# Reading a Helical Binder Against Adenylate Kinase

Target, adenylate kinase from the Fusarium solani species complex (possibly one domain of it): MTEPKLIPTSEKLIFIGMLGGPGSGKSSQCRLLAQTFKVEHVSVGDLLWAEMNREGSPHAATIRGNMMEGTIGSKELTVGLLKSHIRQRLEHGMRAFIIDGFPRDIVQLQHFEVEVGALECLIHLDCPNETLMHRLSPRGRFDDQVETIRGRLRTFNTITSEAIEYFRGEGKLKVLNGDQAMEMVQEQLRGIIEGVAELRQTS

Starting binder: DKEKLKEVVRKFDGIPKSISDYVLYIIDKGNSVDEILIRLINLMDYIGDEDQEKLKKLIDALVFAIKKMEE

Computed backbone of the complex, before any changes:
Amino acid sequence: MTEPKLIPTSEKLIFIGMLGGPGSGKSSQCRLLAQTFKVEHVSVGDLLWAEMNREGSPHAATIRGNMMEGTIGSKELTVGLLKSHIRQRLEHGMRAFIIDGFPRDIVQLQHFEVEVGALECLIHLDCPNETLMHRLSPRGRFDDQVETIRGRLRTFNTITSEAIEYFRGEGKLKVLNGDQAMEMVQEQLRGIIEGVAELRQTS
Amino acid sequence: DKEKLKEVVRKFDGIPKSISDYVLYIIDKGNSVDEILIRLINLMDYIGDEDQEKLKKLIDALVFAIKKMEE
């Protein structure tokens, strides 16, 4: 199982992880980067959504259940979708990828490293949980009903924080303030991508 | 009640049908207001930024309707 060539080996492949909570503008930023650099935006959320809605998918019920319960799907499911998508894009000449919404935990990361390759770095678009809580502002003050939501958010952030701290310990974490204007965030992201030598615009 | 919440969803403009169908499903399967709201927030991880903004506005409308029902 560990030796089928999942990815052509003649050229270096570049994988960059991107994390940020709802309201951070993560996917919009990734799309803008793909317009500027020779890099493809790969959204785990989009892949899961597409698979959940694909007629005849053997995974649709599982993905729906994970969405409903707020659980991170199995590493096999998420990495399998990523691997399949990346393989198809390699056939179309893509060699660098920004993986939006990945990794959500250490187990996913480790499985991706075995099945696909190592992440060059992780970009964390840090946006306070307060942005998500403001979506509930029509209910007035955050009351007892909101504490369940806060508890859920804290638990999810703890699991993902372990992956983030792994990259910090390896010196591969790039943290950006997601509360800045979109143009400011984009400028800083361009600087990070240009720092990856093989993504540098040479023309 | 659920039918009033579902009517808010059905009348809401600008959200893709595939997303609104899942919102209706979440409302239908919810056992409480809190469970419904948490699940709607979970849905945001599966959709892009533009649809997240639309869903946020729909959640605001639902919260307003829930508040009116509780009065």

Every structure and every binding effect described here is computed; none has been measured.

## Helices 2 and 3 over W49 and M67

The starting binder is the first running best. The first variant carries one edit, Y to K at position 46, on binder helix 3. Y46 packs against the target's L48 and M67. The variant scores far below the running best, which stays as it was. The prediction gives no reliable placement for the binder, so there are no new contacts to read. A likely reason is that lysine brings a positive charge and no aromatic ring to a spot lined by two hydrophobic residues.

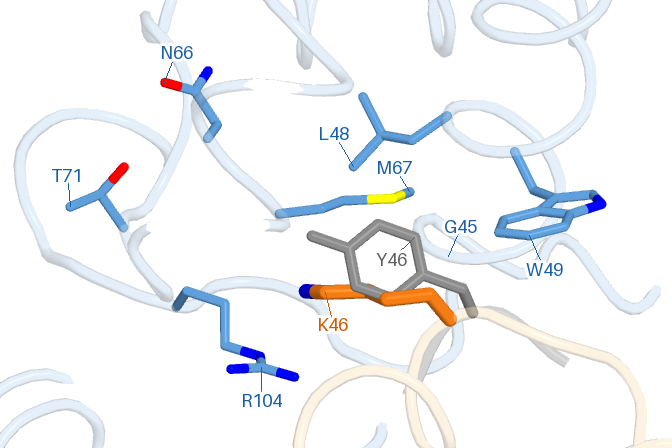
Edit Y46K, with target residues G45, L48, W49, N66, M67, T71 and R104; the old side chain is gray, the new one orange and the target blue. Each close-up shows one of several predicted models, with close polar atoms joined by dashes; the text follows the consensus of the predictions, so the two can differ.

The next variant has two edits: Y to S at position 22, on helix 2, and N to T at position 42, on helix 3. Y22 packs on the target's W49, M52, N53, R64 and M67 and hydrogen-bonds to N53. N42 packs on G70 and hydrogen-bonds to the backbone of M67. Together the edits are predicted to be severely damaging, and the running best is kept. Again the binder finds no dependable position. Serine is far smaller than tyrosine and would probably leave much of that surface uncovered, but the pair doesn't show how much each edit contributes.

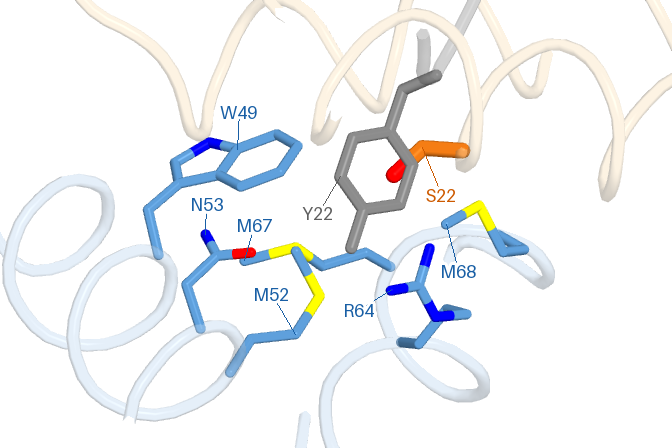
Edit Y22S, with target residues W49, M52, N53, R64, M67 and M68.

Now a single edit, I to V at position 19 on helix 2, where I19 packs on the target's W49. The change is predicted to be tolerated: the variant scores about level with the running best, which is not replaced. V19 still packs on W49. Valine is only slightly smaller and just as hydrophobic, which probably explains the small effect, even though a few contacts elsewhere on helices 3 and 4 change.

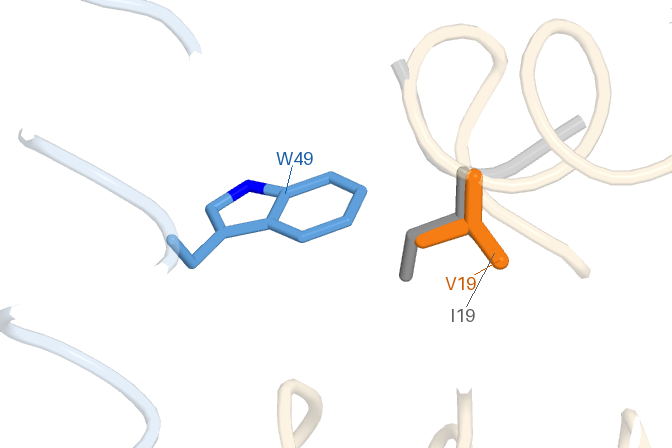
Edit I19V, with target residue W49.

The next variant combines I to V at position 19 with Y to H at position 46. The old residues are the ones already met: I19 on W49, and Y46 on L48 and M67. This variant scores far below the running best, which carries on unchanged, and the binder has no reliable placement. Since the valine edit alone makes little difference, the loss most likely comes from histidine, whose ring is smaller and more polar than tyrosine's.

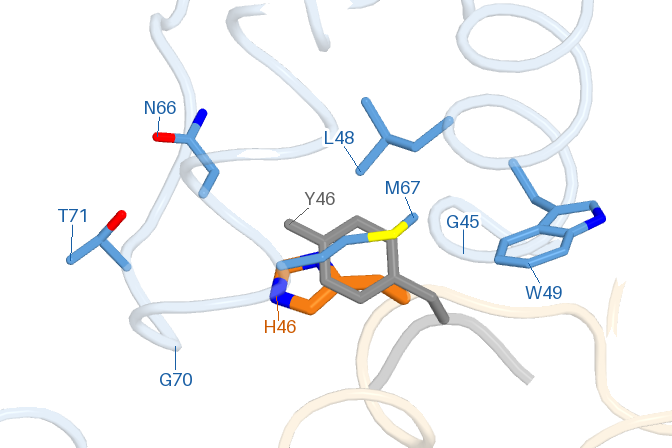
Edit Y46H, with target residues G45, L48, W49, N66, M67, G70 and T71.

One residue back along helix 3, the edit is D to L at position 45. D45 forms a salt bridge with the target's R104. The edit is expected to hurt, plainly though not drastically, and is not carried forward. L45 packs on P22 and G70 instead, and the whole binder shifts slightly on the target. Leucine gains some hydrophobic contact but cannot pair with an arginine's charge, which is probably the cost.

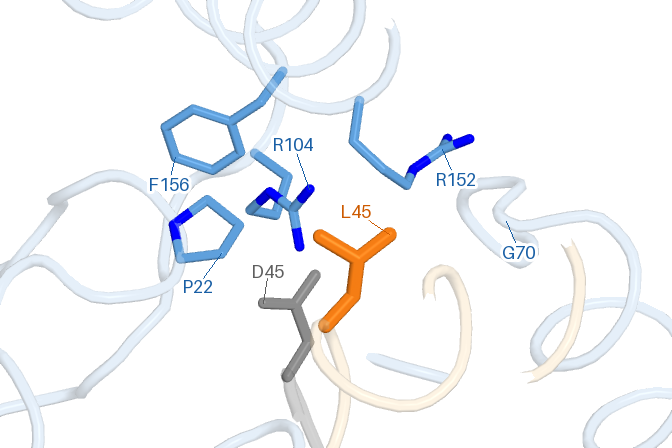
Edit D45L, with target residues P22, G70, R104, R152 and F156.

Two edits follow: L to I at position 43 on helix 3, and E to N at position 50 on helix 4. L43 packs on W49 and M67, while E50 has no lasting contact with the target. The variant scores below the running best, which stays. I43 keeps M67 but loses W49, and N50 is as detached as E50 was. The lost contact makes position 43 the likelier source, since isoleucine has a different shape from leucine, but the two edits were not separated.

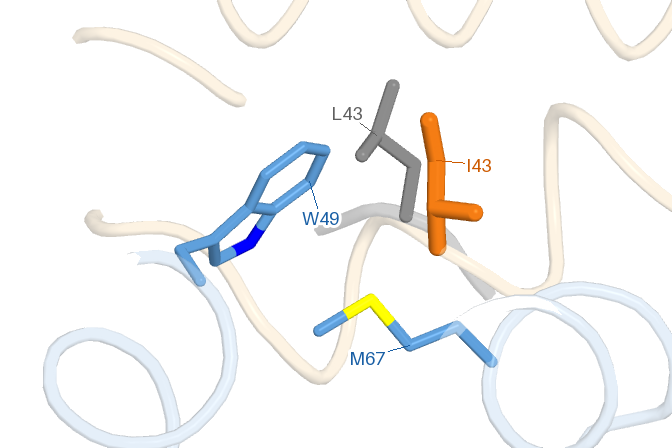
Edit L43I, with target residues W49 and M67.

## The outer side of helix 3, near E69 and D144

This variant changes D to E at position 34 and I to R at position 38, both on helix 3. D34 packs on the target's Q145, and I38 on I149 and R152. The result is about level with the running best, so the edits are tolerated but not adopted. Contacts at both positions are now faint: E34 grazes T148, and R38 grazes M68 and E69. Arginine has a possible partner in the acidic E69, but no salt bridge forms here, which may be why nothing is gained.

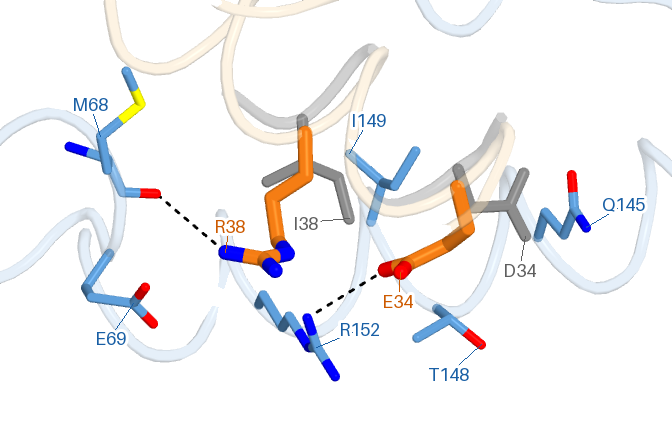
Edits I38R and D34E, with target residues M68, E69, Q145, T148, I149 and R152.

Arginine at position 38 returns, this time with L to K at position 37. L37 has no steady contact with the target, and I38 again packs on I149 and R152. The pair is predicted to be advantageous, and this variant becomes the running best. K37 now forms a salt bridge with D144 and packs on F142, while R38 forms one with E69 and packs on T148. Two positive side chains facing two acidic ones is a plausible reason, though neither edit was tried alone.

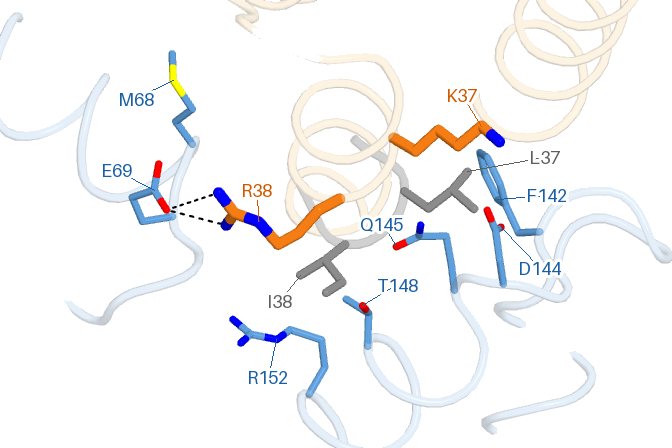
Edits I38R and L37K, with target residues M68, E69, F142, D144, Q145, T148 and R152.

## Helix 3 and helix 4, from M68 to P138

From the new running best, the edits are R to K at position 39, on helix 3, and D to I at position 60, on helix 4. R39 packs on the target's M68 and forms a salt bridge with E69; D60 packs on P138. The variant scores far below the running best and is dropped. K39 keeps M68 but loses the salt bridge, while I60 still packs on P138. These contacts do not explain so large a drop, and the pair leaves open which edit is responsible.

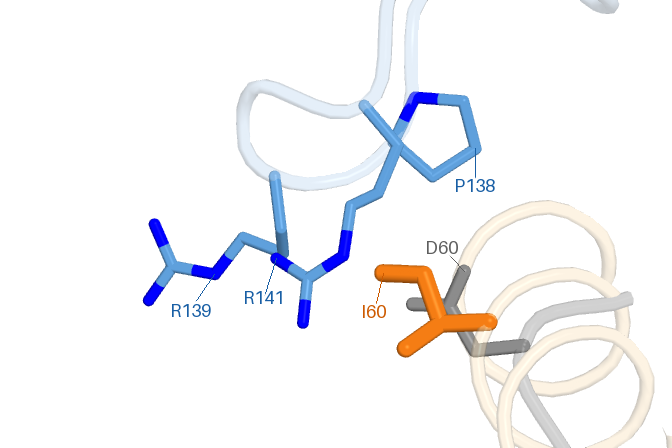
Edit D60I, with target residues P138, R139 and R141.

Next come G to S at position 48, in the loop before helix 4, and I to Y at position 59, on helix 4. G48 only grazes the target's S27, and I59 only grazes P138. Together they are expected to help, and both are carried forward in a new running best. S48 still does no more than graze S27, whereas Y59 packs properly on P138, although V63 loses its contact with F142. Tyrosine's larger ring probably covers the proline better, but serine's share remains unknown.

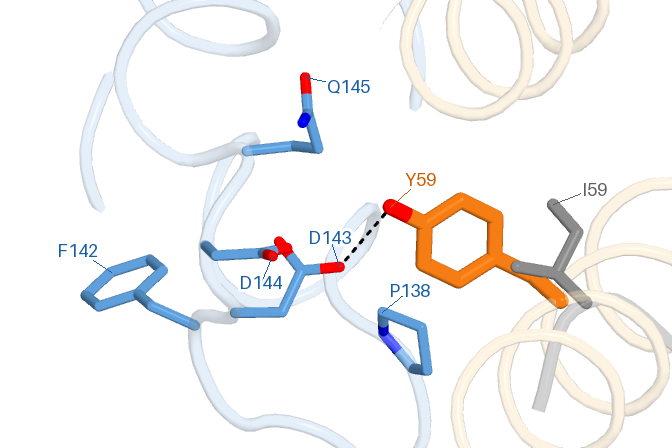
Edit I59Y, with target residues P138, F142, D143, D144 and Q145.

## Returning to W49, M67 and M68

Position 22 comes up again, now alone: Y to M. In the current running best, Y22 packs on W49, M52, R64 and M67 and hydrogen-bonds to the backbone of R64 and M68. Would you expect losing those hydrogen bonds to matter? The variant scores above the running best and replaces it. M22 packs on W49, R64 and M68, and binder residues I26 and N42 now pack on M68 too. Methionine is hydrophobic and suits a surface containing W49 and M68, which may make up for the lost hydrogen bonds.

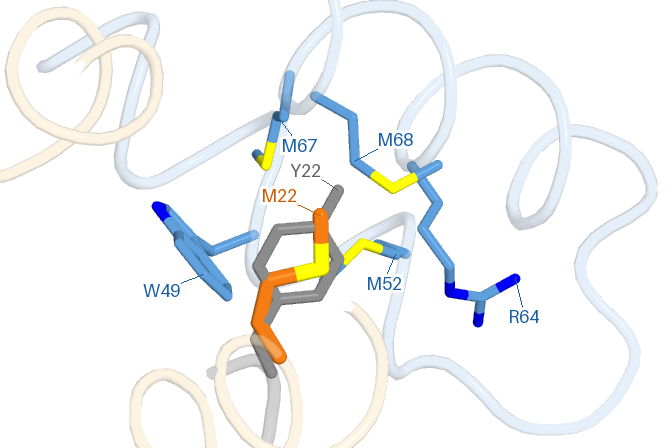
Edit Y22M, with target residues W49, M52, R64, M67 and M68.

Two conservative edits follow: M to L at position 44, on helix 3, and I to V at position 47, in the loop after it. M44 has no steady contact with the target here, and I47 packs on W49. The variant is about even with the running best, which is retained. L44 just grazes L136, and V47 still packs on W49. Each edit swaps one hydrophobic side chain for another, which fits the flat result.

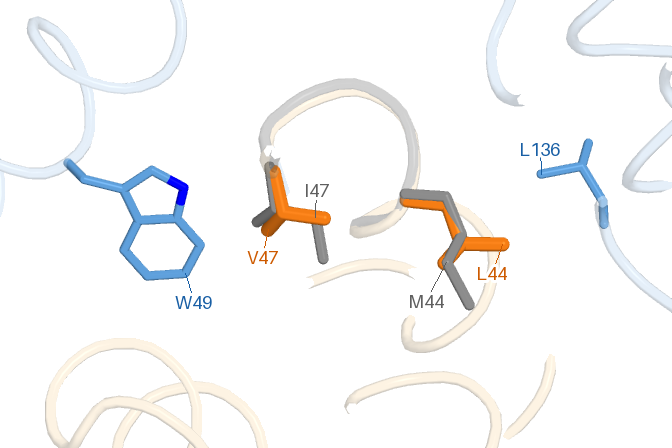
Edits M44L and I47V, with target residues W49 and L136.

The next pair is I to F at position 19 and R to Q at position 39. I19 packs on W49; R39 packs on M68 and pairs with E69. The two edits together are predicted to be tolerated, with no real change, and the running best stands. F19 still packs on W49. Q39 keeps M68 and replaces the salt bridge with a hydrogen bond to E69. An uncharged polar side chain can evidently still engage E69 in the model, which may soften the loss of charge.

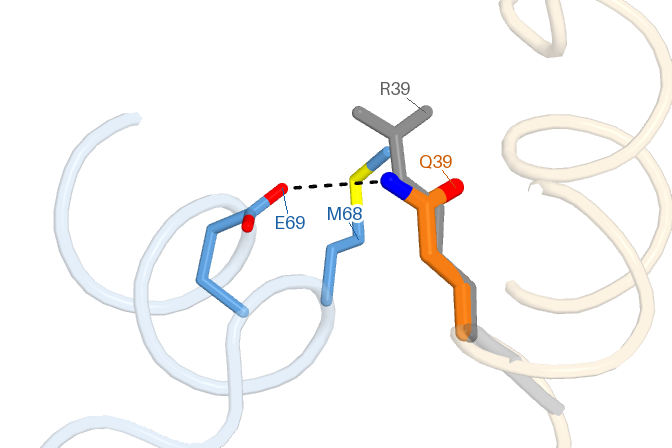
Edit R39Q, with target residues M68 and E69.

Here the edits are R to Y at position 38 and Y to I at position 46. R38 forms its salt bridge with E69 and packs on T148. Y46 packs on L48 and M67, its side chain hydrogen-bonds to the backbone of N66 and T71, and its own backbone hydrogen-bonds to W49. The variant scores far below the running best and is not kept; the binder has no trustworthy placement. Isoleucine is hydrophobic but cannot replace the side-chain hydrogen bonds, a likely part of the loss, while the tyrosine at 38 may also contribute.

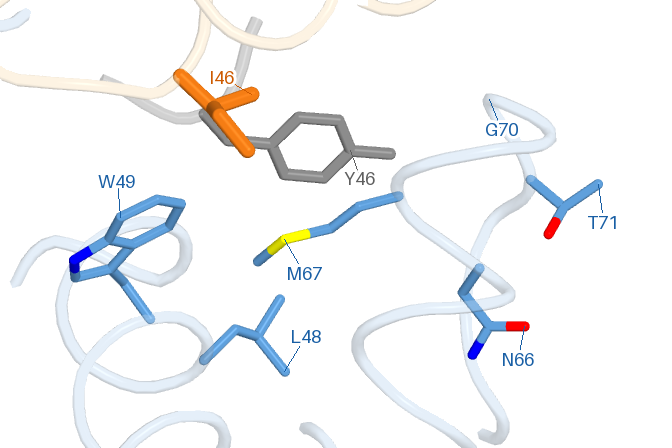
Edit Y46I, with target residues L48, W49, N66, M67, G70 and T71.

## The start of helix 4, at S27 and S28

A single edit, D to H at position 49, sits at the start of helix 4. D49 packs on the target's G25 and forms a cluster of hydrogen bonds: its side chain reaches S27 and S28, including their backbones, and its own backbone bonds to S27. The edit is predicted to be severely damaging, and the running best remains. H49 only brushes S28, and the hydrogen bonds are gone. Histidine is bulkier and lacks aspartate's negative charge, so it probably cannot take over the same role.

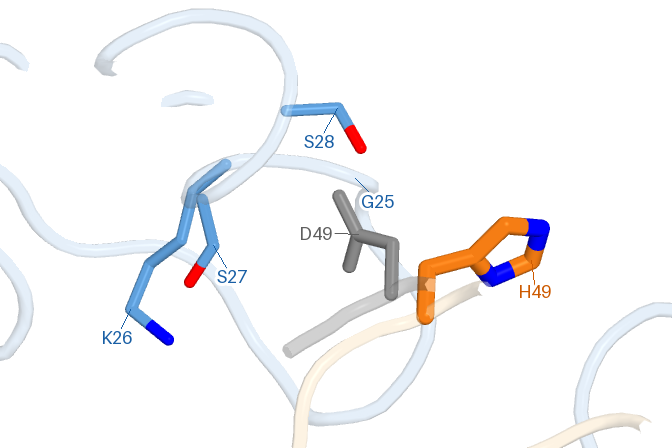
Edit D49H, with target residues G25, K26, S27 and S28.

## Helices 2 and 3, at W49 and E69

This variant pairs I to E at position 19 with R to L at position 38. I19 packs on W49; R38 pairs with E69 and packs on T148. The combination is expected to hurt, by a plain margin, and is not adopted. E19 still packs on W49 and L38 on T148, but the salt bridge with E69 is lost, as are the contacts of K37 with Q145 and I47 with W49. Leucine cannot pair with E69, and a charged glutamate is a poorer match for W49; either could account for the result.

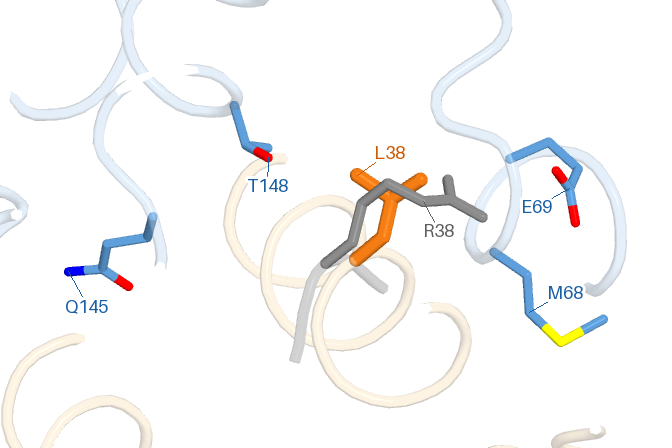
Edit R38L, with target residues M68, E69, Q145 and T148.

## The interface as a whole

The overall best is the variant that brought in methionine at position 22. It differs from the starting binder by Y22M, L37K, I38R, G48S and I59Y, and is predicted to be far better than that start.

Final binder: DKEKLKEVVRKFDGIPKSISDMVLYIIDKGNSVDEIKRRLINLMDYISDEDQEKLKKLYDALVFAIKKMEE

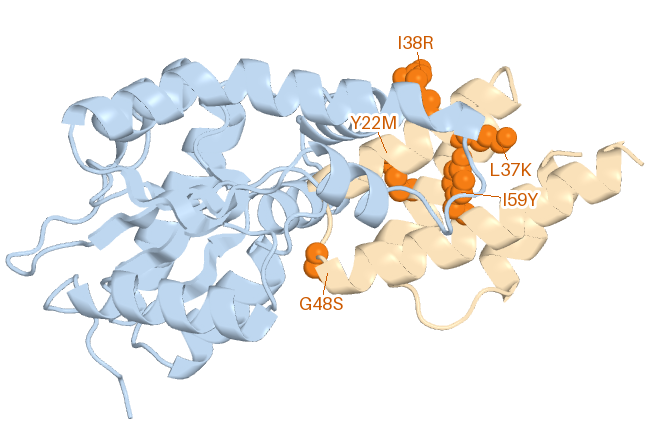
The whole final complex, with the target pale blue, the binder pale orange and the side chains that differ from the start shown as orange spheres.

The predictions favor a binder with a hydrophobic core and well-placed charges around it. Facing W49, position 19 accepts valine alone, and phenylalanine alongside another edit; glutamate appears only in a losing pair. Position 22 favors methionine over tyrosine, while serine fares badly in a pair. Leucine at 43 is best left alone, though the evidence comes from a double edit.

Position 46 calls for tyrosine, which combines an aromatic ring with hydrogen bonding. Lysine, histidine and isoleucine all come with large predicted losses, although isoleucine was tried only alongside another change. Position 49 calls for aspartate at S27 and S28, and histidine should be avoided. Position 45 also favors aspartate, which pairs with R104 in the starting model and R152 in the final one; leucine gives that up.

On the outer side of helix 3, lysine at 37 and arginine at 38 suit D144 and E69, with the gain credited to the pair. Position 39 is less certain: glutamine is tolerated in one pair, and lysine appears in a badly losing one. On helix 4, tyrosine at 59 looks favorable near P138 and F142, with the caveat that it arrived together with serine at 48.

The main things to avoid, then, are losing the tyrosine at 46, replacing the aspartates at 45 and 49, and shrinking the side chain at 22 to something as small as serine.